# Fitting a nanobody to a helical surface on a Borreliaceae protein

A surface that mixes oily and charged side chains poses an awkward chemical problem. Covering nonpolar groups releases water and usually helps binding, but covering a charge is costly unless the binder supplies a partner for it. The site here, on a cytosolic protein from Borreliaceae, was such a surface: mostly helical, with leucines, isoleucines and phenylalanines alongside glutamate and arginine.

The target sequence, possibly one domain of the protein: MRQEKTSKMPFNKVVDRRLKVFWVIQKLQHNYFKNKKKYSLKNVVMMVNSILEKKGFKTVTKRTIQSDIKNFEEIGLLKTNFNPLGKNNGSFTYYIINKTLEKIANKAISKTYFIQKKKT

The starting binder, a nanobody (VHH): EVQLVESGGGLVQAGGSLGLSCSASGLTFSLYAMGWYRQAPGKQREFVARINIPGNTKYADTVKGRFTISRDNAKNTVYLQMNSLKPEDTAVYYCSSLEFLTGRYWGQGTLVTVSS

Folding the sequences together gives this model.
Amino acid sequence: MRQEKTSKMPFNKVVDRRLKVFWVIQKLQHNYFKNKKKYSLKNVVMMVNSILEKKGFKTVTKRTIQSDIKNFEEIGLLKTNFNPLGKNNGSFTYYIINKTLEKIANKAISKTYFIQKKKT
Amino acid sequence: EVQLVESGGGLVQAGGSLGLSCSASGLTFSLYAMGWYRQAPGKQREFVARINIPGNTKYADTVKGRFTISRDNAKNTVYLQMNSLKPEDTAVYYCSSLEFLTGRYWGQGTLVTVSS
Repeated sequence: MRQEKTSKMPFNKVVDRRLKVFWVIQKLQHNYFKNKKKYSLKNVVMMVNSILEKKGFKTVTKRTIQSDIKNFEEIGLLKTNFNPLGKNNGSFTYYIINKTLEKIANKAISKTYFIQKKKT
Repeated sequence: EVQLVESGGGLVQAGGSLGLSCSASGLTFSLYAMGWYRQAPGKQREFVARINIPGNTKYADTVKGRFTISRDNAKNTVYLQMNSLKPEDTAVYYCSSLEFLTGRYWGQGTLVTVSS
């Protein structure tokens, strides 16, 4: 009997995107912490869309990614700190990630990638 | 399949109290933020209260000090205790659930009428 993947977690485009958004935020925040490399929402959007294009998906709007981030804030996964850099100097953002929920999110990222690999 | 079922709505006199419940099924309840929204006739649905996964609460300014959200993860239930009710609190109250990967789920709503 052929081994078939269970149907517990079928591919979901919104789930896949939100995992990528969170992963990008983790990478940018790590680089900010370690190397003091500031970032903004524009960087999050550009990196997420780059990943989506490489995987053959259509890019999404800034508003879509803002909605994903708002979802993370509402559940308590992260908090956004927006820091204007003064008049006409733009801004930067950083995120405070809840460490306990980050562990749960990391497990979901790992499980989803294994399921996606088996389907592709 | 996620299902949210509200109960406890009804008619209450101004100044009175009412408790709402929302039972959730088809989900791992402790991994969801839970909330209450309301919609009065002719108005947009508005935020009332939410309790996130760590248990932190947030309230709309119009209900602060009068309403209390709580959850019982063992019973898969979120509650809204409404005190000092005003006629302006008359609305259909909707339970909502939010998980970080999927979208928001909604109950069918329960009507609260506050008479003067």

All structures and outcomes here were model predictions, and experiments might show something different. Residues are numbered sequentially along each chain, without an antibody numbering scheme. At each step, a script made one mutation in the template, meaning the best design so far.

## Around the three binding loops

The first step, Ala33→Ser in the binder's CDR1 loop, left the modelled interface about as good as before. Alanine had rested against target Ile75, and serine, similarly small but carrying a hydroxyl, did the same. Elsewhere, binder Asn52 lost contact with target Gly76, and a backbone hydrogen bond between binder Thr102 and target Arg18 disappeared, at no evident net cost. The template kept alanine.

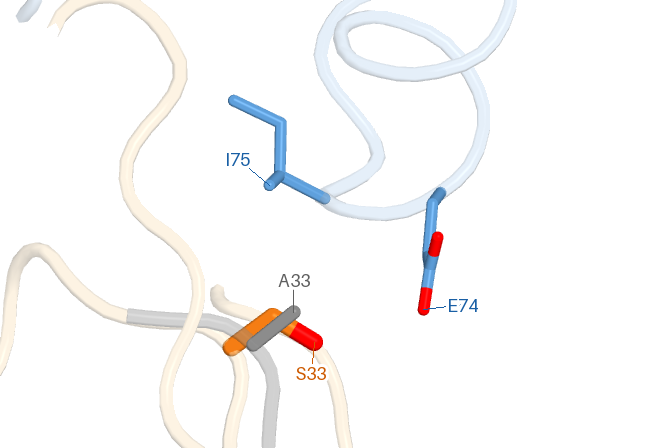
Binder Ala33→Ser beside target Glu74 and Ile75, with the old side chain in gray, the new one in orange and target residues in blue. In every panel, a dashed line is a polar contact in that particular model; the description keeps to bonds found in a majority of the models.

Leu98→Gly, in CDR3, was strongly disfavored by the calculation. The leucine had lain across target Asn71, Glu74 and Ile75, whereas the glycine variant could not be placed reliably. Glycine removes the side chain and frees the backbone, so lost packing and a looser loop may both have contributed. Leucine stayed.

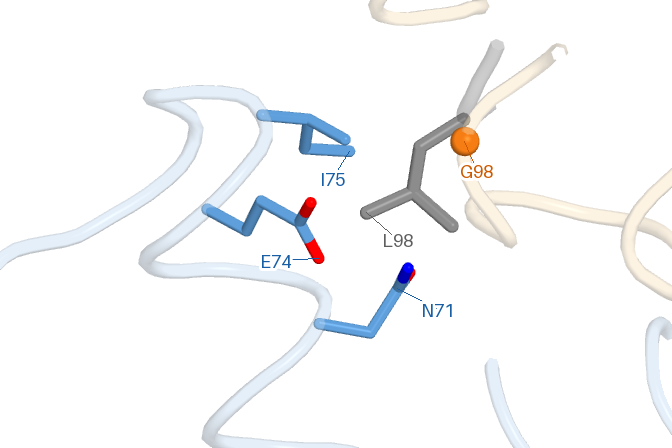
Binder Leu98→Gly with target Asn71, Glu74 and Ile75.

With Leu101→Gly, farther along the binder's CDR3, the modelled interface deteriorated. This leucine had covered Val15 and Leu19 on a target helix, and without it the binding geometry became uncertain. Those two nonpolar residues probably needed a nonpolar partner, and the mutation was dropped.

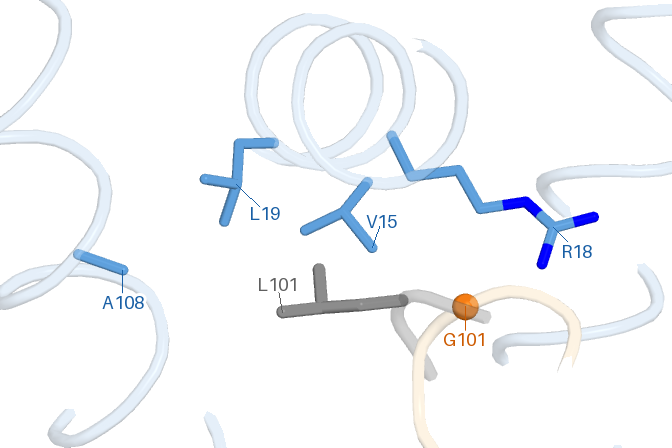
Binder Leu101→Gly near target Val15, Arg18, Leu19 and Ala108.

Leu31→Thr, in CDR1, made little difference to the prediction. Leucine had leaned on target Ile104, which the shorter, more polar threonine only grazed. That contact apparently contributed little at this stage, and the template was unchanged.

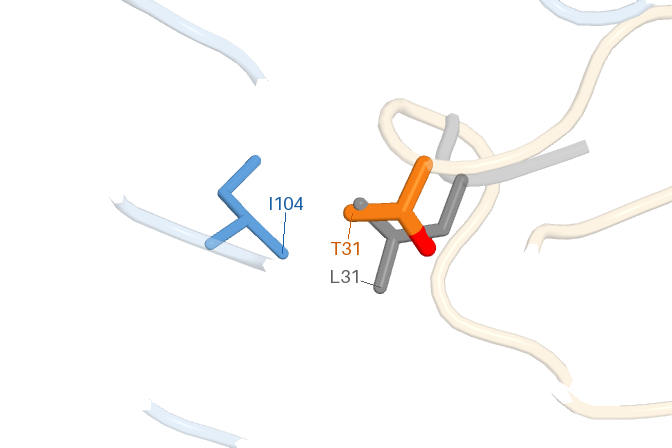
Binder Leu31→Thr next to target Ile104.

The calculation was indifferent to Arg50→His in CDR2. The long, positively charged arginine had only brushed target Glu74, and the compact histidine did no more. With neither side chain closely engaged, there seemed to be little to gain or lose. Arginine remained.

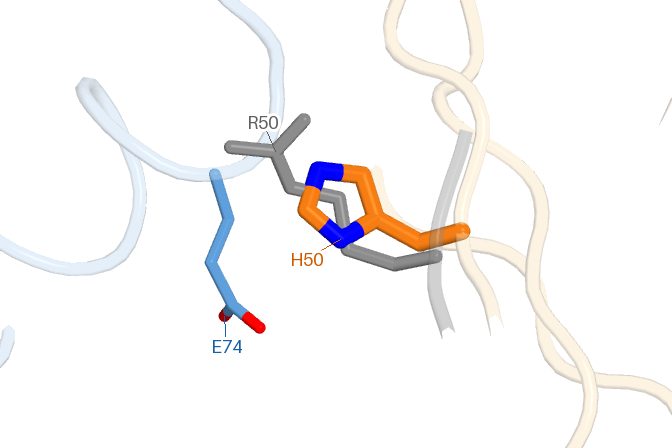
Binder Arg50→His beside target Glu74.

Leu101→Glu, in the binder's CDR3, was expected to give a weaker binder and was discarded. Leucine's contacts with target Val15 and Leu19 gave way to an arrangement too uncertain to interpret. Glutamate has the reach that glycine lacks, but its charge is expensive to bury. Together, the two substitutions suggested that this position needed both bulk and hydrophobicity.

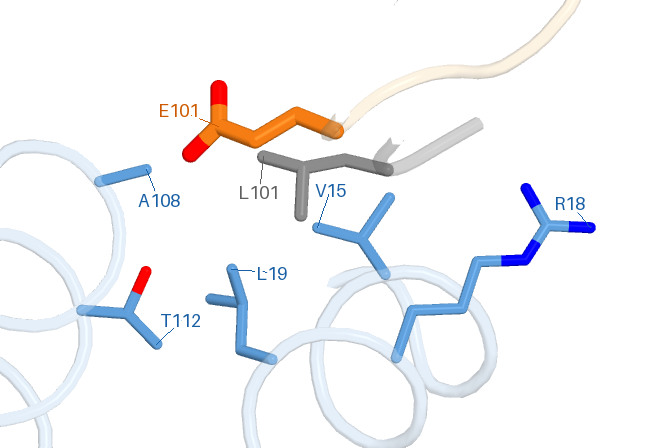
Binder Leu101→Glu with target Val15, Arg18, Leu19, Ala108 and Thr112.

## The CDR2 turn and the CDR3 side chains

With Pro54→Val, in CDR2, the modelled interface improved, and this design became the template. Proline had touched target Gly76 and Leu101, while valine kept only the latter. Its neighbour, binder Ile53, gained contacts with target Gly76 and Leu77, and the backbone hydrogen bond to target Arg18 passed from binder Thr102 to binder Leu101. Proline's ring restricts the backbone, so removing it may have let the loop settle more comfortably.

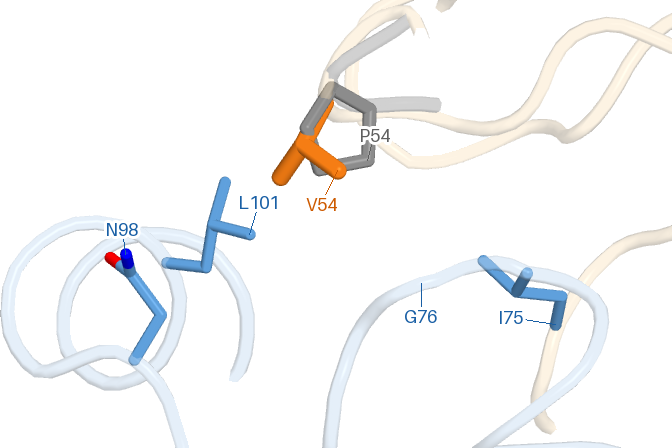
Binder Pro54→Val among target Ile75, Gly76, Asn98 and Leu101.

Phe100→Leu, in CDR3, was expected to make a much weaker binder. The aromatic ring had nestled among target Phe72, Leu77 and Ile109, with the residue's backbone hydrogen-bonded to target Asn71. The leucine variant had no dependable placement. Since leucine is also hydrophobic, the size and flat shape of the ring probably mattered. Phenylalanine was retained.

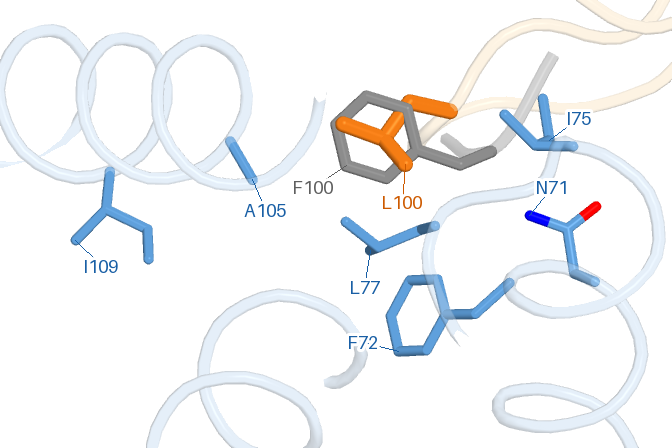
Binder Phe100→Leu with target Asn71, Phe72, Ile75, Leu77, Ala105 and Ile109.

The next step, Arg104→Leu in CDR3, was disfavored. Arginine had formed a salt bridge with target Glu74, but leucine found no lasting contact. A shorter, uncharged side chain cannot pair with a carboxylate, which likely explained the loss. The template kept arginine.

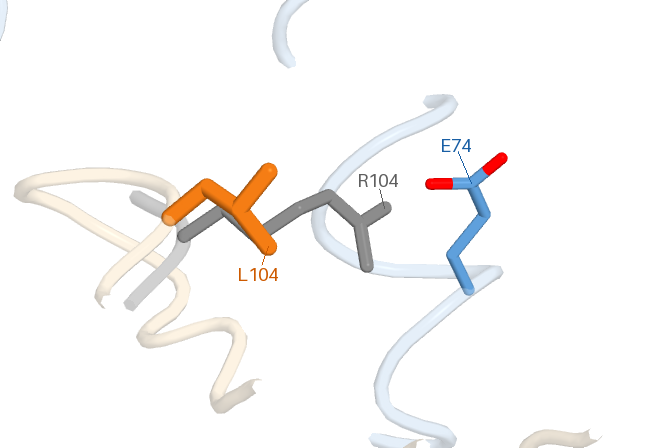
Binder Arg104→Leu near target Glu74.

Val54→Ser, in CDR2, was favored by the calculation and carried forward. Valine had pressed against target Leu101, which serine scarcely reached, and binder Leu31 now packed against that target residue. Meanwhile, binder Ile53 lost its backbone hydrogen bond to target Ile75 and its packing on target Ile75 and Gly76. With those losses, the contacts did not readily explain the gain, although a small residue in the turn may have allowed CDR1 to sit better.

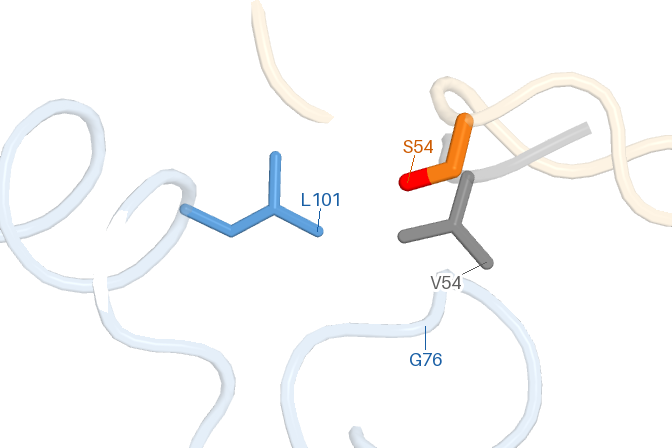
Binder Val54→Ser beside target Gly76 and Leu101.

Ser54→Ile, at the same position, made the modelled interface deteriorate. Isoleucine restored firm contact with target Leu101, but binder Leu31 lost its hold on target Leu101 and Ala105, and binder Phe29 parted from target Ala108. Bulk here seemed to buy a local contact at the expense of CDR1, so serine stayed.

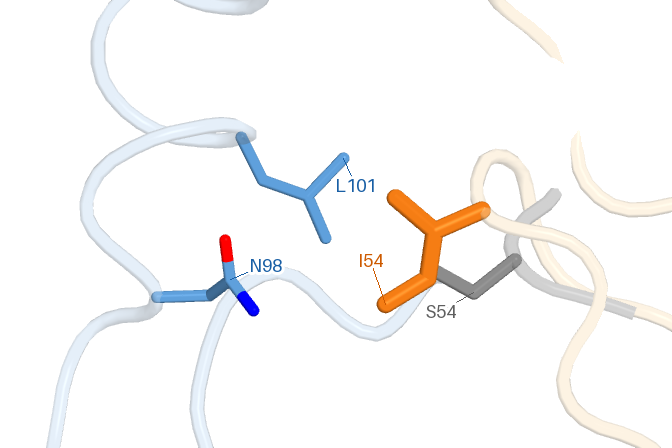
Binder Ser54→Ile with target Asn98 and Leu101.

## The aromatic residues of CDR1 and CDR3

Phe29→Val, in CDR1, was neither favored nor disfavored. The ring had lain against target Ala108 and Thr112, whereas valine just skimmed Ala108. This packing appeared dispensable, a reminder that a visible contact need not be a valuable one. The template stayed as it was.

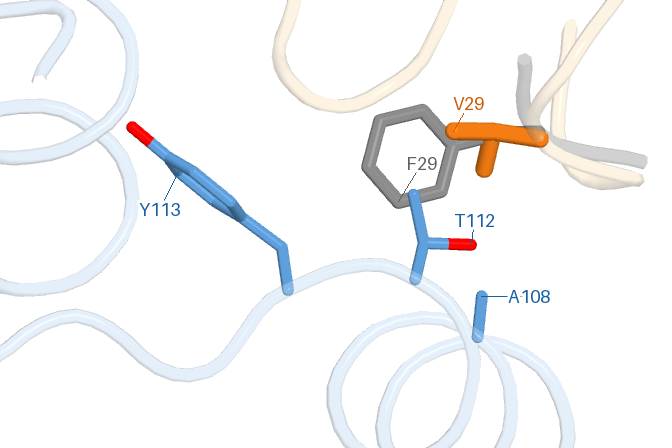
Binder Phe29→Val near target Ala108, Thr112 and Tyr113.

After Phe100→His, in CDR3, the modelled interface deteriorated sharply. In this template, phenylalanine occupied a pocket lined by target Phe22, Phe72, Ile75, Leu77, Ala105 and Ile109. The histidine variant could not be positioned with confidence and was set aside. Leucine had offered hydrophobicity without a ring, and histidine offered a smaller, polar ring, so the pocket apparently called for a large, nonpolar aromatic group.

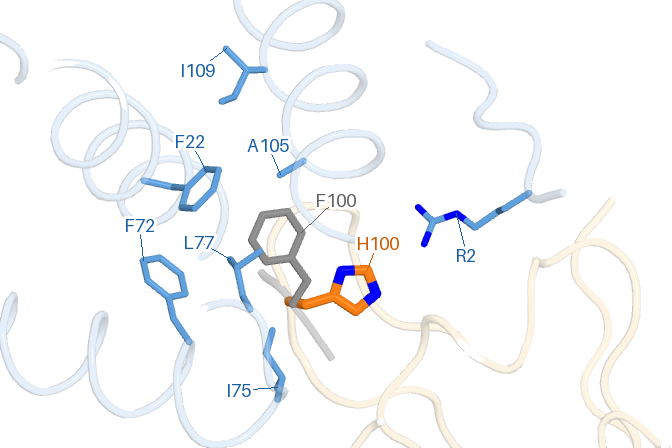
Binder Phe100→His with target residues including Phe22, Phe72, Ile75, Leu77, Ala105 and Ile109.

## Toward the bases of CDR2 and CDR1

Asn52→Tyr, in CDR2, was expected to weaken binding and was not kept. Asparagine had touched target Ile75, while tyrosine spread across target Glu74, Ile75 and Gly76. Binder Glu99 and Phe100 gained backbone hydrogen bonds to target Asn71, but binder Arg50 came away from target Glu74, and binder Leu101 lost its backbone hydrogen bond to target Arg18. The large ring may have nudged the nanobody into a poorer overall fit.

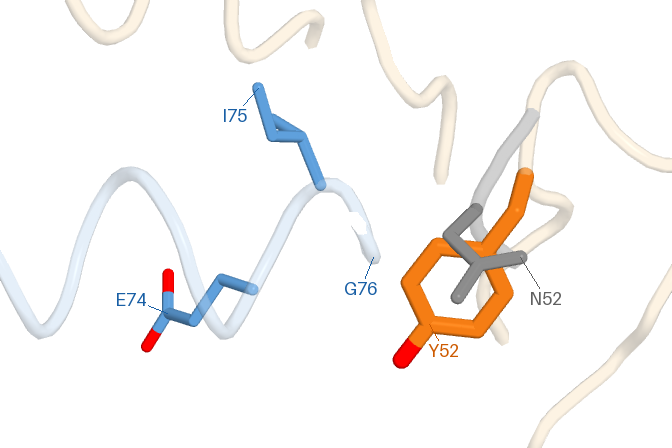
Binder Asn52→Tyr beside target Glu74, Ile75 and Gly76.

Arg50→His then came up again in CDR2, and on this template it was strongly disfavored. Arginine by now lay against target Glu74, and histidine replaced that packing with a hydrogen bond to the glutamate's backbone. Backbone hydrogen bonds also appeared from binder Ile53 to target Ile75 and from binder Phe100 to target Asn71. However, binder Phe29, Leu31 and Leu98 lost contact with target Ala108, Leu101 and Asn71, respectively.

The same mutation had been neutral when binder position 54 held proline. The change in that turn had plausibly produced a fit that relied more on arginine, which was retained.

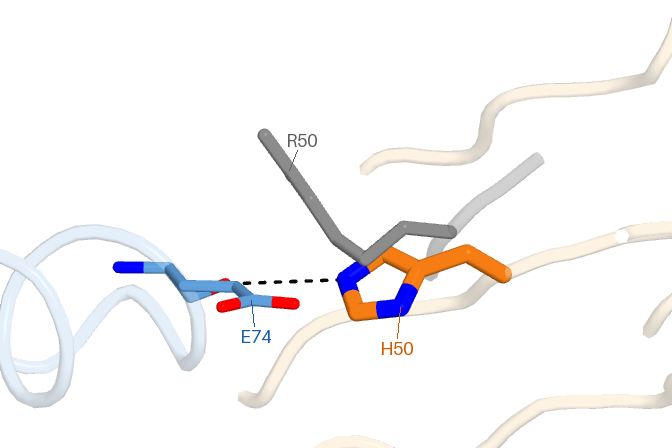
Binder Arg50→His with target Glu74.

Met34→Glu, in CDR1, was expected to give a stronger binder and entered the template. Neither methionine nor glutamate made a persistent contact with the target, but binder Asn52 gained a hydrogen bond to the backbone of target Ile75. The effect was presumably indirect, perhaps through loop positioning, though the contacts did not reveal how it arose.

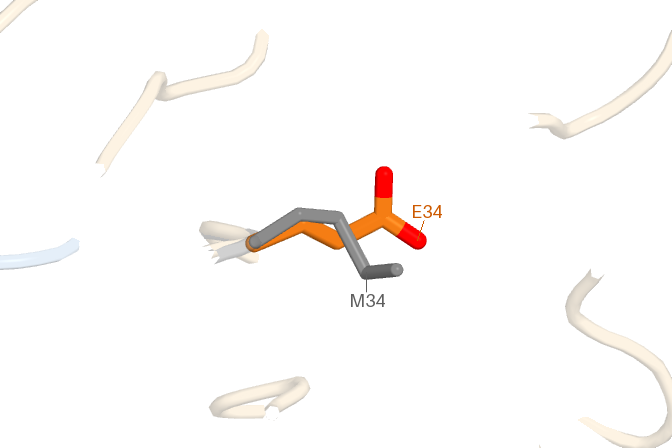
Binder Met34→Glu, with no target residue close enough to be drawn.

## The interface as a whole

The best design overall had this sequence: EVQLVESGGGLVQAGGSLGLSCSASGLTFSLYAEGWYRQAPGKQREFVARINISGNTKYADTVKGRFTISRDNAKNTVYLQMNSLKPEDTAVYYCSSLEFLTGRYWGQGTLVTVSS

It carried Pro54→Ser, reached by way of valine, and Met34→Glu. The calculation favored it over the starting nanobody by a wide margin and modelled its interface with confidence, even though neither new side chain made substantial contact with the target.

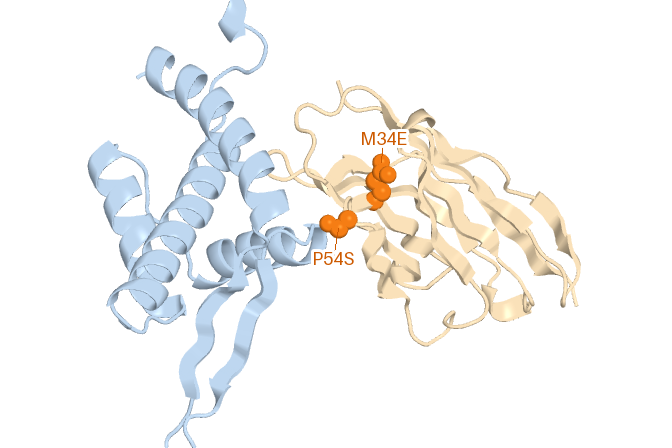
The final complex, with the target in pale blue, the binder in pale orange and the side chains from Met34→Glu and Pro54→Ser as orange spheres.

Above all, the predictions favored a hydrophobic CDR3. Binder Phe100 filled the pocket formed by target Phe22, Phe72, Leu77, Ala105, Ala108 and Ile109. Binder Leu98 covered target Asn71, Glu74 and Ile75, while binder Leu101 lay over target Val15, Arg18 and Leu19. Around target Glu74, the preference was for arginine, with binder Arg104 forming a salt bridge and binder Arg50 packing alongside.

In the supporting loops, the predictions favored small polar residues at binder positions 52 and 54, and glutamate at 34 for reasons that remained unclear. Binder positions 29, 31 and 33 each tolerated the one substitution tried, although binder Leu31 later became more closely engaged, and tolerance on one template did not guarantee it on another.

The calculations argued against shrinking the ring at binder position 100 or making it polar, stripping the side chain from 98 or 101, placing a negative charge at 101, giving up the arginines at 50 and 104, and crowding 52 or 54 with bulky side chains.